# Fitting a helical minibinder to a NUDIX hydrolase

How do you grip a surface where oily side chains sit among charges? This site on a NUDIX hydrolase from Lactiplantibacillus pentosus mixes hydrophobic and charged residues along its strands, flanked by largely polar loops. A binder has to cover the greasy parts while offering a partner to any polar group it cuts off from water.

Target sequence: MVEIIAHVLIPTNRGFLILQRTRKEYGNKNVYPGYWDIPGGLAINNEIPRETAIRECMEETGLKVKISRIIWEDSVLDKDKNHVFTRLVYLAHEISADQKIYLNREEHSEFVFVNSRQILSKRKVIPYLEKVLLQFL

The starting 78-residue minibinder: NLVDPDKIYTEEELKELMKEYSKRFDEVMDKIVETGSEELLAKASALAFTARRVLGAVDPKAAKKLLKNLIRLIELVQ

Folding the sequences together gives this model.
Amino acid sequence: MVEIIAHVLIPTNRGFLILQRTRKEYGNKNVYPGYWDIPGGLAINNEIPRETAIRECMEETGLKVKISRIIWEDSVLDKDKNHVFTRLVYLAHEISADQKIYLNREEHSEFVFVNSRQILSKRKVIPYLEKVLLQFL
Amino acid sequence: NLVDPDKIYTEEELKELMKEYSKRFDEVMDKIVETGSEELLAKASALAFTARRVLGAVDPKAAKKLLKNLIRLIELVQ
């Protein structure tokens, strides 16, 4: 069985949008609390990965985006369930420049833009995302 | 297991079970983060998949949250 996690990396004129994970989400602790991530989540039934990435972005940030291309894949294996979790990262662009960010505060506490390795290094970023961002900065 | 397969649960009882699954998952998660134990990862996996299978219709956000955390725990241990 393979489960899909789909994300969007959104370049803007200020840099790449990243979101700070809350310490708790819907009353439960987070893994990587306070770490920086990008919009994304698990695919649901009858959803292709591009749709997942767009839906999660809208839910988490209020942004409407258009997918450009896939830029990253990695996977992990749950050995006990013989389940593979595959992460896909899409490059995506805001459909208009005048959109405002409205964070879902249950999931994310802050957002910033990263346009340099110096700014990236000041933040605790989830390891996969650090690898992704270093391809562009 | 927290779920009795022979019992018919009300929606309120299922939501309370979801809270208990989440609580137990958080306890196992803390130990995995502290120790890196692959054995405890199996327990986290069982909690997350059982919650999605049995309780996912009643509280889909909570069930999805446990799976998202499980993925992160697997990445952290591996």

All structures and binding effects here are computed rather than measured, and reflect a prediction model's judgment of the interface. Each variant is compared with its parent, the best design up to that point.

## 1. K65->F

K65->F versus the parent is roughly a tie in predicted binding. On binder helix 3, K65 lies against target E25 and hydrogen-bonds to the backbone of target N28 and K29. Phenylalanine gives up those bonds but touches E25, N28 and N30 in the same loop, which may compensate. The mutation is not kept.

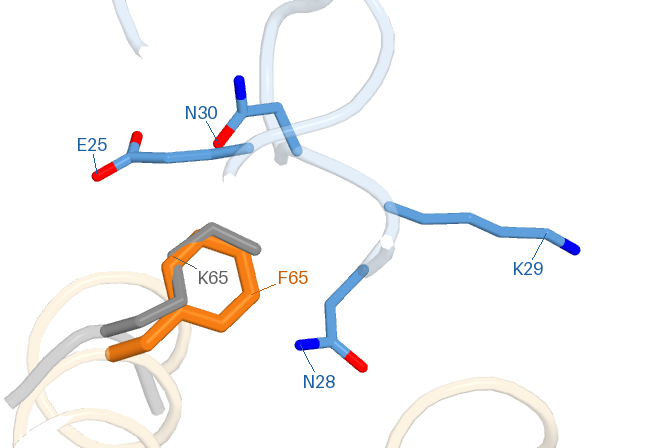
K65->F beside target E25, N28, K29 and N30, with the old side chain gray, the new one orange and target residues blue. Here and below, any dashes link polar atoms that lie close in one sampled model; some don't hold up in repeat predictions, and the text doesn't count them.

## 2. R52->E/K65->Q

Relative to the parent, R52->E/K65->Q seems to leave predicted complex formation about the same. On binder helix 2, position 52 loses its salt bridge to target E3, while Q65 rests against target E25 and N28 and hydrogen-bonds to N30. Among other shifts, binder K61 gains a salt bridge to target E59 as binder K64 loses one to target E56. The gains and losses may cancel, and the parent stays.

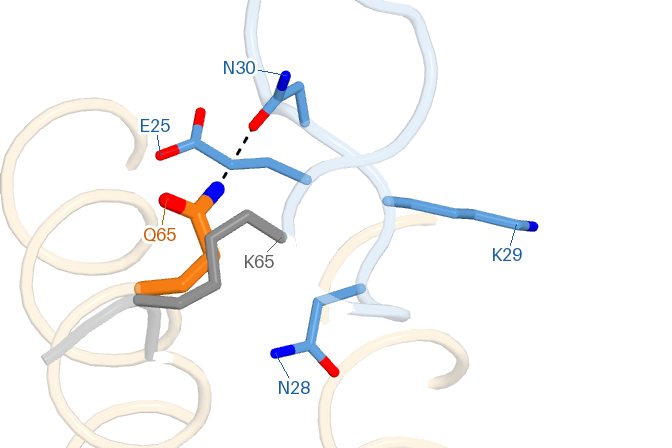
K65->Q with target E25, N28, K29 and N30.

## 3. L73->V

Owing to L73->V, the complex is predicted to weaken sharply. L73, on binder helix 3, touches V31 in a target loop, and the variant cannot be placed reliably on the target. Valine is shorter and less comfortable in a helix, so lost reach or a less stable helix could be responsible. Leucine stays.

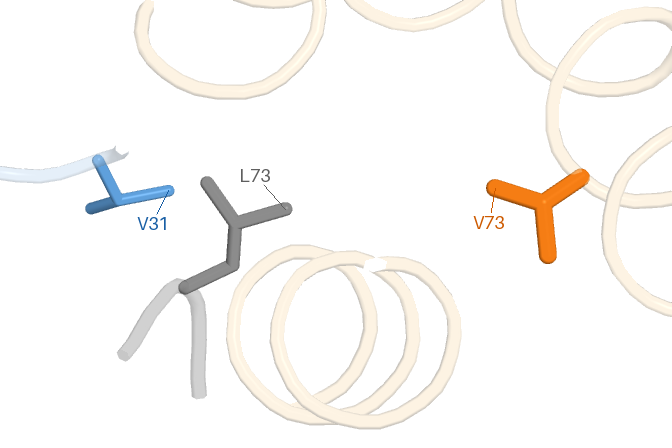
L73->V laid onto the parent's pose, next to target V31.

## 4. F49->L

The F49->L substitution reduces predicted affinity. From binder helix 2, F49 spreads its ring across target K81, H83 and F85. Leucine still meets K81 and H83 but misses F85, suggesting that this patch needs a broad aromatic surface. A new contact between binder L67 and target E3 apparently cannot compensate, and F49 is retained.

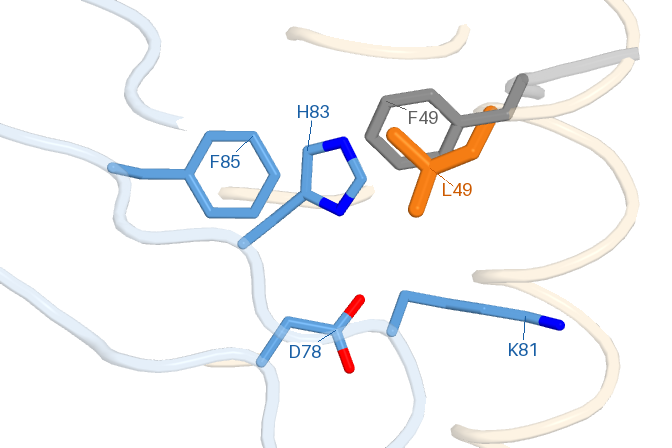
F49->L with target D78, K81, H83 and F85.

## 5. N69->V

N69->V versus the parent gives a large predicted advantage to the parent. N69, midway along binder helix 3, hydrogen-bonds to the backbone of target K29 and V31 and also rests against V31. The variant has no dependable binding geometry, plausibly because valine's side chain offers that backbone nothing to bond with. It is discarded.

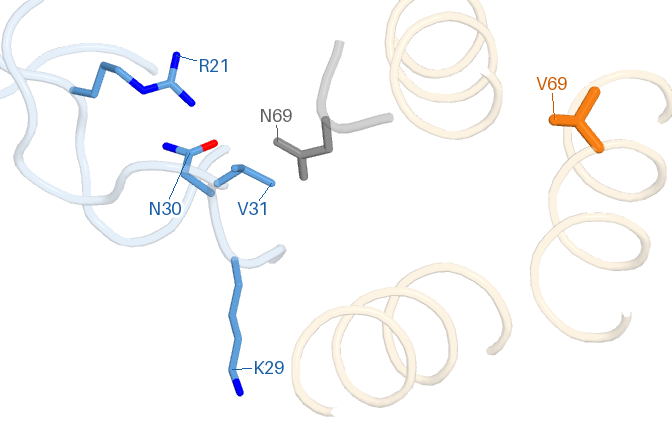
N69->V laid onto the parent's pose, among target R21, K29, N30 and V31.

## 6. K61->E/I74->Q

Relative to the parent, K61->E/I74->Q is predicted to strongly disfavor complex formation. On binder helix 3, K61 leans on target Y26, while I74 covers target V76, D78 and F85. The variant reverses a charge and makes a hydrophobic contact polar, and its placement becomes uncertain. Either mutation could be responsible, and neither is kept.

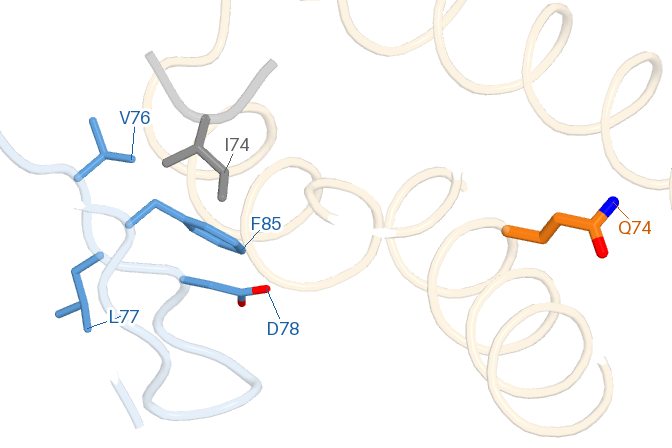
I74->Q laid onto the parent's pose, with target V76, L77, D78 and F85.

## 7. I71->V

Owing to I71->V, the modelled complex strengthens. I71, on binder helix 3, meets the target's strands at I5, L42 and F85. Valine, one carbon smaller, keeps I5 and F85 but lets go of L42, as does binder L67.

Binder R72 also stops crowding the like-charged target R87. A smaller side chain may let the helix settle more comfortably, though the contacts do not clearly explain the gain. This variant becomes the parent.

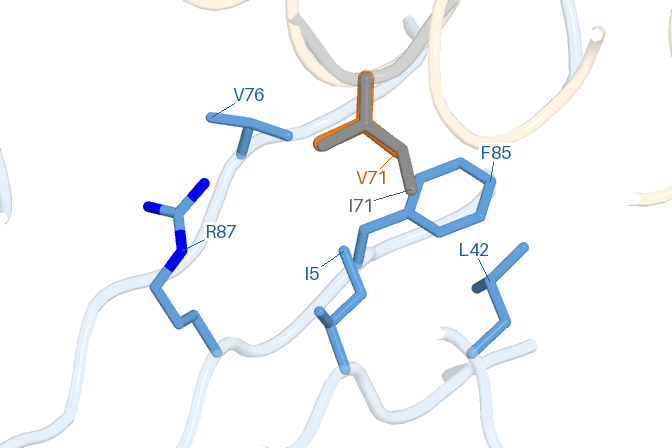
I71->V with target I5, L42, V76, F85 and R87.

## 8. N69->Q

The N69->Q substitution greatly reduces expected affinity. Glutamine keeps the amide that binder N69 uses on the backbone of target K29 and V31, but carries it one carbon farther out, and no convincing complex emerges. Together with the valine result, this suggests that both polarity and length matter here. Asparagine stays.

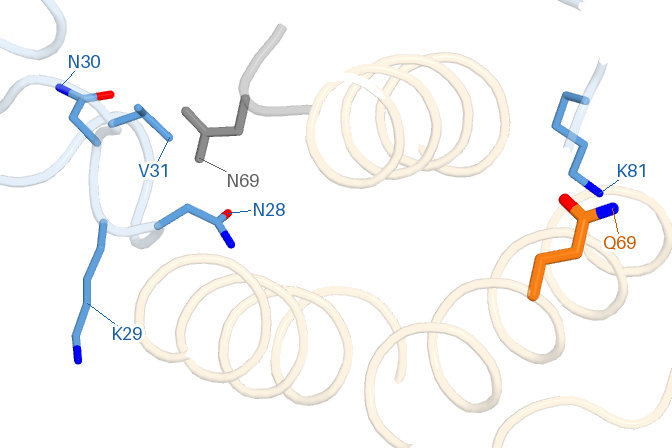
N69->Q laid onto the parent's pose, with target N28, K29, N30, V31 and K81.

## 9. F49->L alongside V71

F49->L versus the parent, which now carries V71, gives a large predicted advantage to the parent. This time, removing the ring that lies against target K81, H83 and F85 leaves no trustworthy placement. Binder V71 also touches target F85, so trimming both side chains may leave that patch too thinly covered. F49 is retained again.

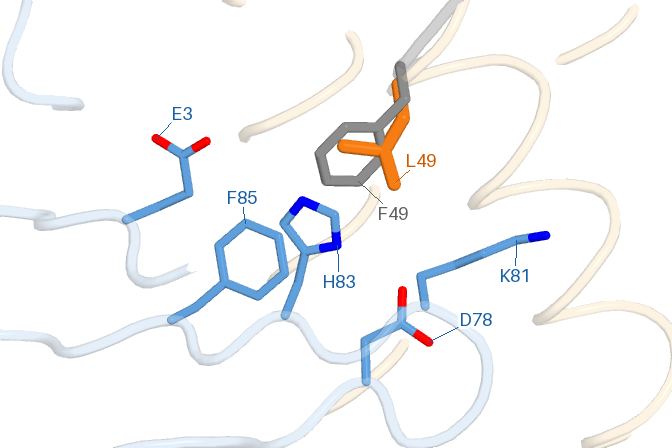
F49->L with target E3, D78, K81, H83 and F85.

## 10. K65->A/I74->L

Relative to the parent, K65->A/I74->L seems to favor complex formation in the model. Binder A65 gives up lysine's hydrogen bonds to the target's K29 backbone and N30, and sits against E25 and N28. At binder position 74, isoleucine in this parent reaches only target V76 and D78, whereas leucine also reaches F85.

Elsewhere, binder S22 and the backbone of binder A62 gain hydrogen bonds to target N28, and binder K61 pairs with target E59. A closer fit to the loop and better coverage of the strands are both plausible reasons, but neither mutation is tested alone. Both carry forward.

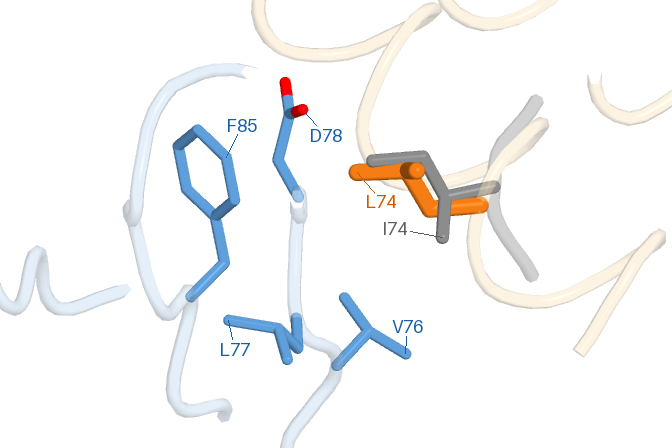
I74->L with target V76, L77, D78 and F85.

## 11. K68->N

Owing to K68->N, the complex is expected to weaken greatly. K68, on binder helix 3, forms salt bridges with target E25 and E107 and lies against target L42. Asparagine is short and uncharged, so it probably cannot fill either role, and the model finds no reliable arrangement. Lysine stays.

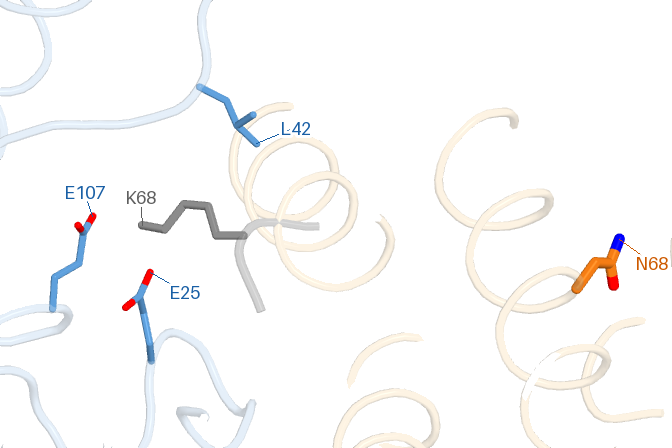
K68->N laid onto the parent's pose, with target E25, L42 and E107.

## 12. D6->N

The D6->N substitution enhances predicted affinity. Position 6 lies in a binder loop and has no lasting contact with the target before or after, so contacts do not explain the result. Removing a negative charge might help near a site rich in acidic residues, but that is a guess. N6 joins the parent.

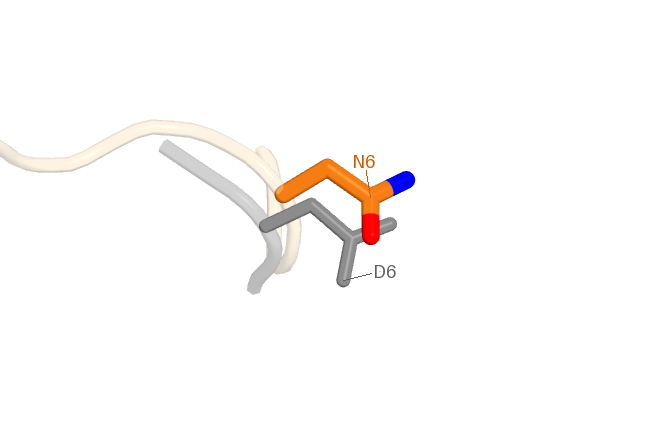
D6->N, with no target residue close enough to draw.

## 13. L74->Q

L74->Q versus the parent gives the predicted advantage to the parent. Binder Q74 still touches target V76 and D78, and even adds a hydrogen bond to D78, but it loses target F85. The new bond seems a poor exchange for hydrophobic coverage, perhaps because water already satisfies these polar groups well. Leucine stays.

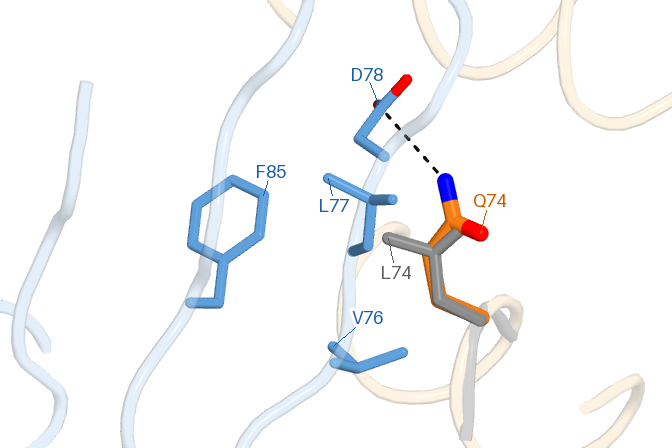
L74->Q with target V76, L77, D78 and F85.

## 14. S22->Y

Relative to the parent, S22->Y is computed to strongly disfavor complex formation. S22, on binder helix 1, hydrogen-bonds to target N28. Tyrosine also has a hydroxyl, but at the far end of a bulky ring that may not fit beside this loop. The variant cannot be positioned with confidence and is dropped.

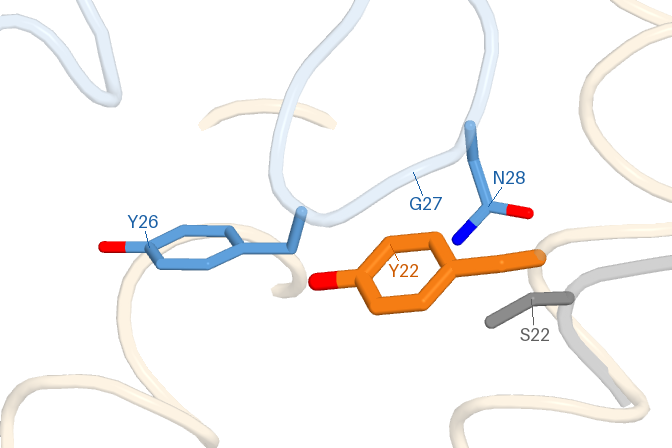
S22->Y with target Y26, G27 and N28.

## 15. S22->H/K68->H

Owing to S22->H/K68->H, the predicted complex weakens severely. The pair replaces both the serine that bonds to target N28 and the lysine that pairs with target E25 and E107, and no dependable structure results. Histidine is bulkier than serine, and unlike lysine it is mostly uncharged at neutral pH. Either change could do the damage, and neither carries forward.

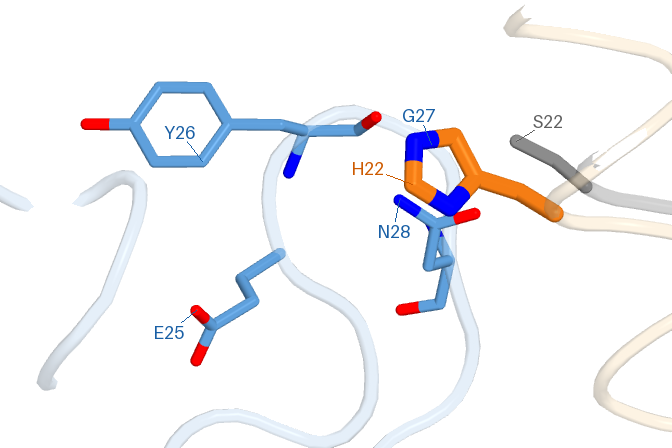
S22->H laid onto the parent's pose, with target E25, Y26, G27 and N28.

## 16. L74->E

The L74->E substitution sharply reduces predicted affinity. Binder E74 still reaches target V76, D78 and F85, but it brings a negative charge up against D78. Repulsion and the cost of partly burying a carboxylate are the likely problems.

Other contacts shift too: binder E38 gains a salt bridge to target K79, while binder D26 loses its hydrogen bond to the target's K29 backbone and binder F49 loses target K81. The parent stays.

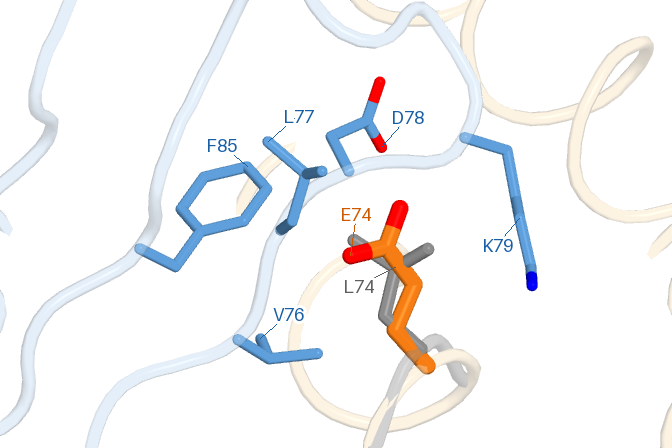
L74->E with target V76, L77, D78, K79 and F85.

## 17. Q78->I

Q78->I versus the parent favors the parent by a wide margin in predicted binding. Q78, the binder's C-terminal residue, hydrogen-bonds to the backbone of L77 in a target strand. Isoleucine loses that bond and only grazes target V76 and L77, which suggests that this end of the binder relies on a polar anchor. Glutamine stays.

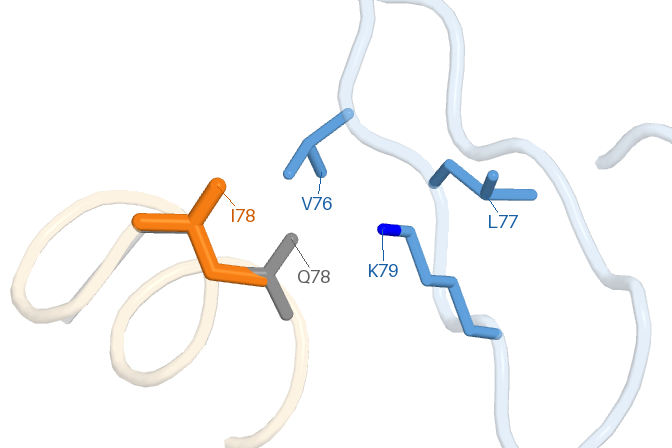
Q78->I with target V76, L77 and K79.

## The resulting design

The best design is variant 12, which carries D6->N/K65->A/I71->V/I74->L. It is predicted to bind far better than the starting design, and its interface is modelled with confidence.

Final sequence: NLVDPNKIYTEEELKELMKEYSKRFDEVMDKIVETGSEELLAKASALAFTARRVLGAVDPKAAKALLKNLVRLLELVQ

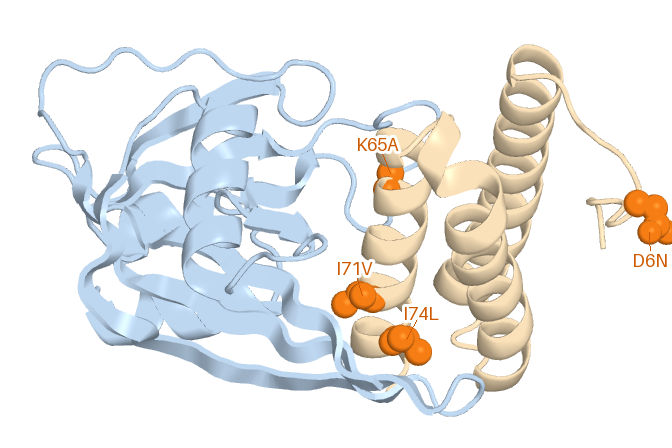
The final complex, with the target pale blue, the binder pale orange and the side chains that differ from the start as orange spheres.

## What this target wants from a binder

Binder helix 3 carries most of the interface, supported by helices 1 and 2. Around target F85, the predictions favor carefully sized hydrophobic side chains: phenylalanine at binder position 49, valine at 71 and leucine at 74, although that leucine's gain is only seen together with A65. Leucine is also preferred over valine at 73, opposite target V31.

For polar contacts, the predictions favor a precise reach. That means asparagine at binder position 69 for the backbone of target K29 and V31, lysine at 68 for target E25 and E107, a small serine at 22 for target N28, and glutamine at 78 for the backbone of target L77. Binder position 65 appears tolerant, the salt bridge from 52 may be dispensable, and asparagine is favored over aspartate at 6 despite making no contact.

The predictions argue against adding bulk at binder position 22, shrinking 49 or 73, removing the charge at 68, or disturbing the amides at 69 and 78. They also disfavor a polar side chain at 74, especially an acidic one facing target D78.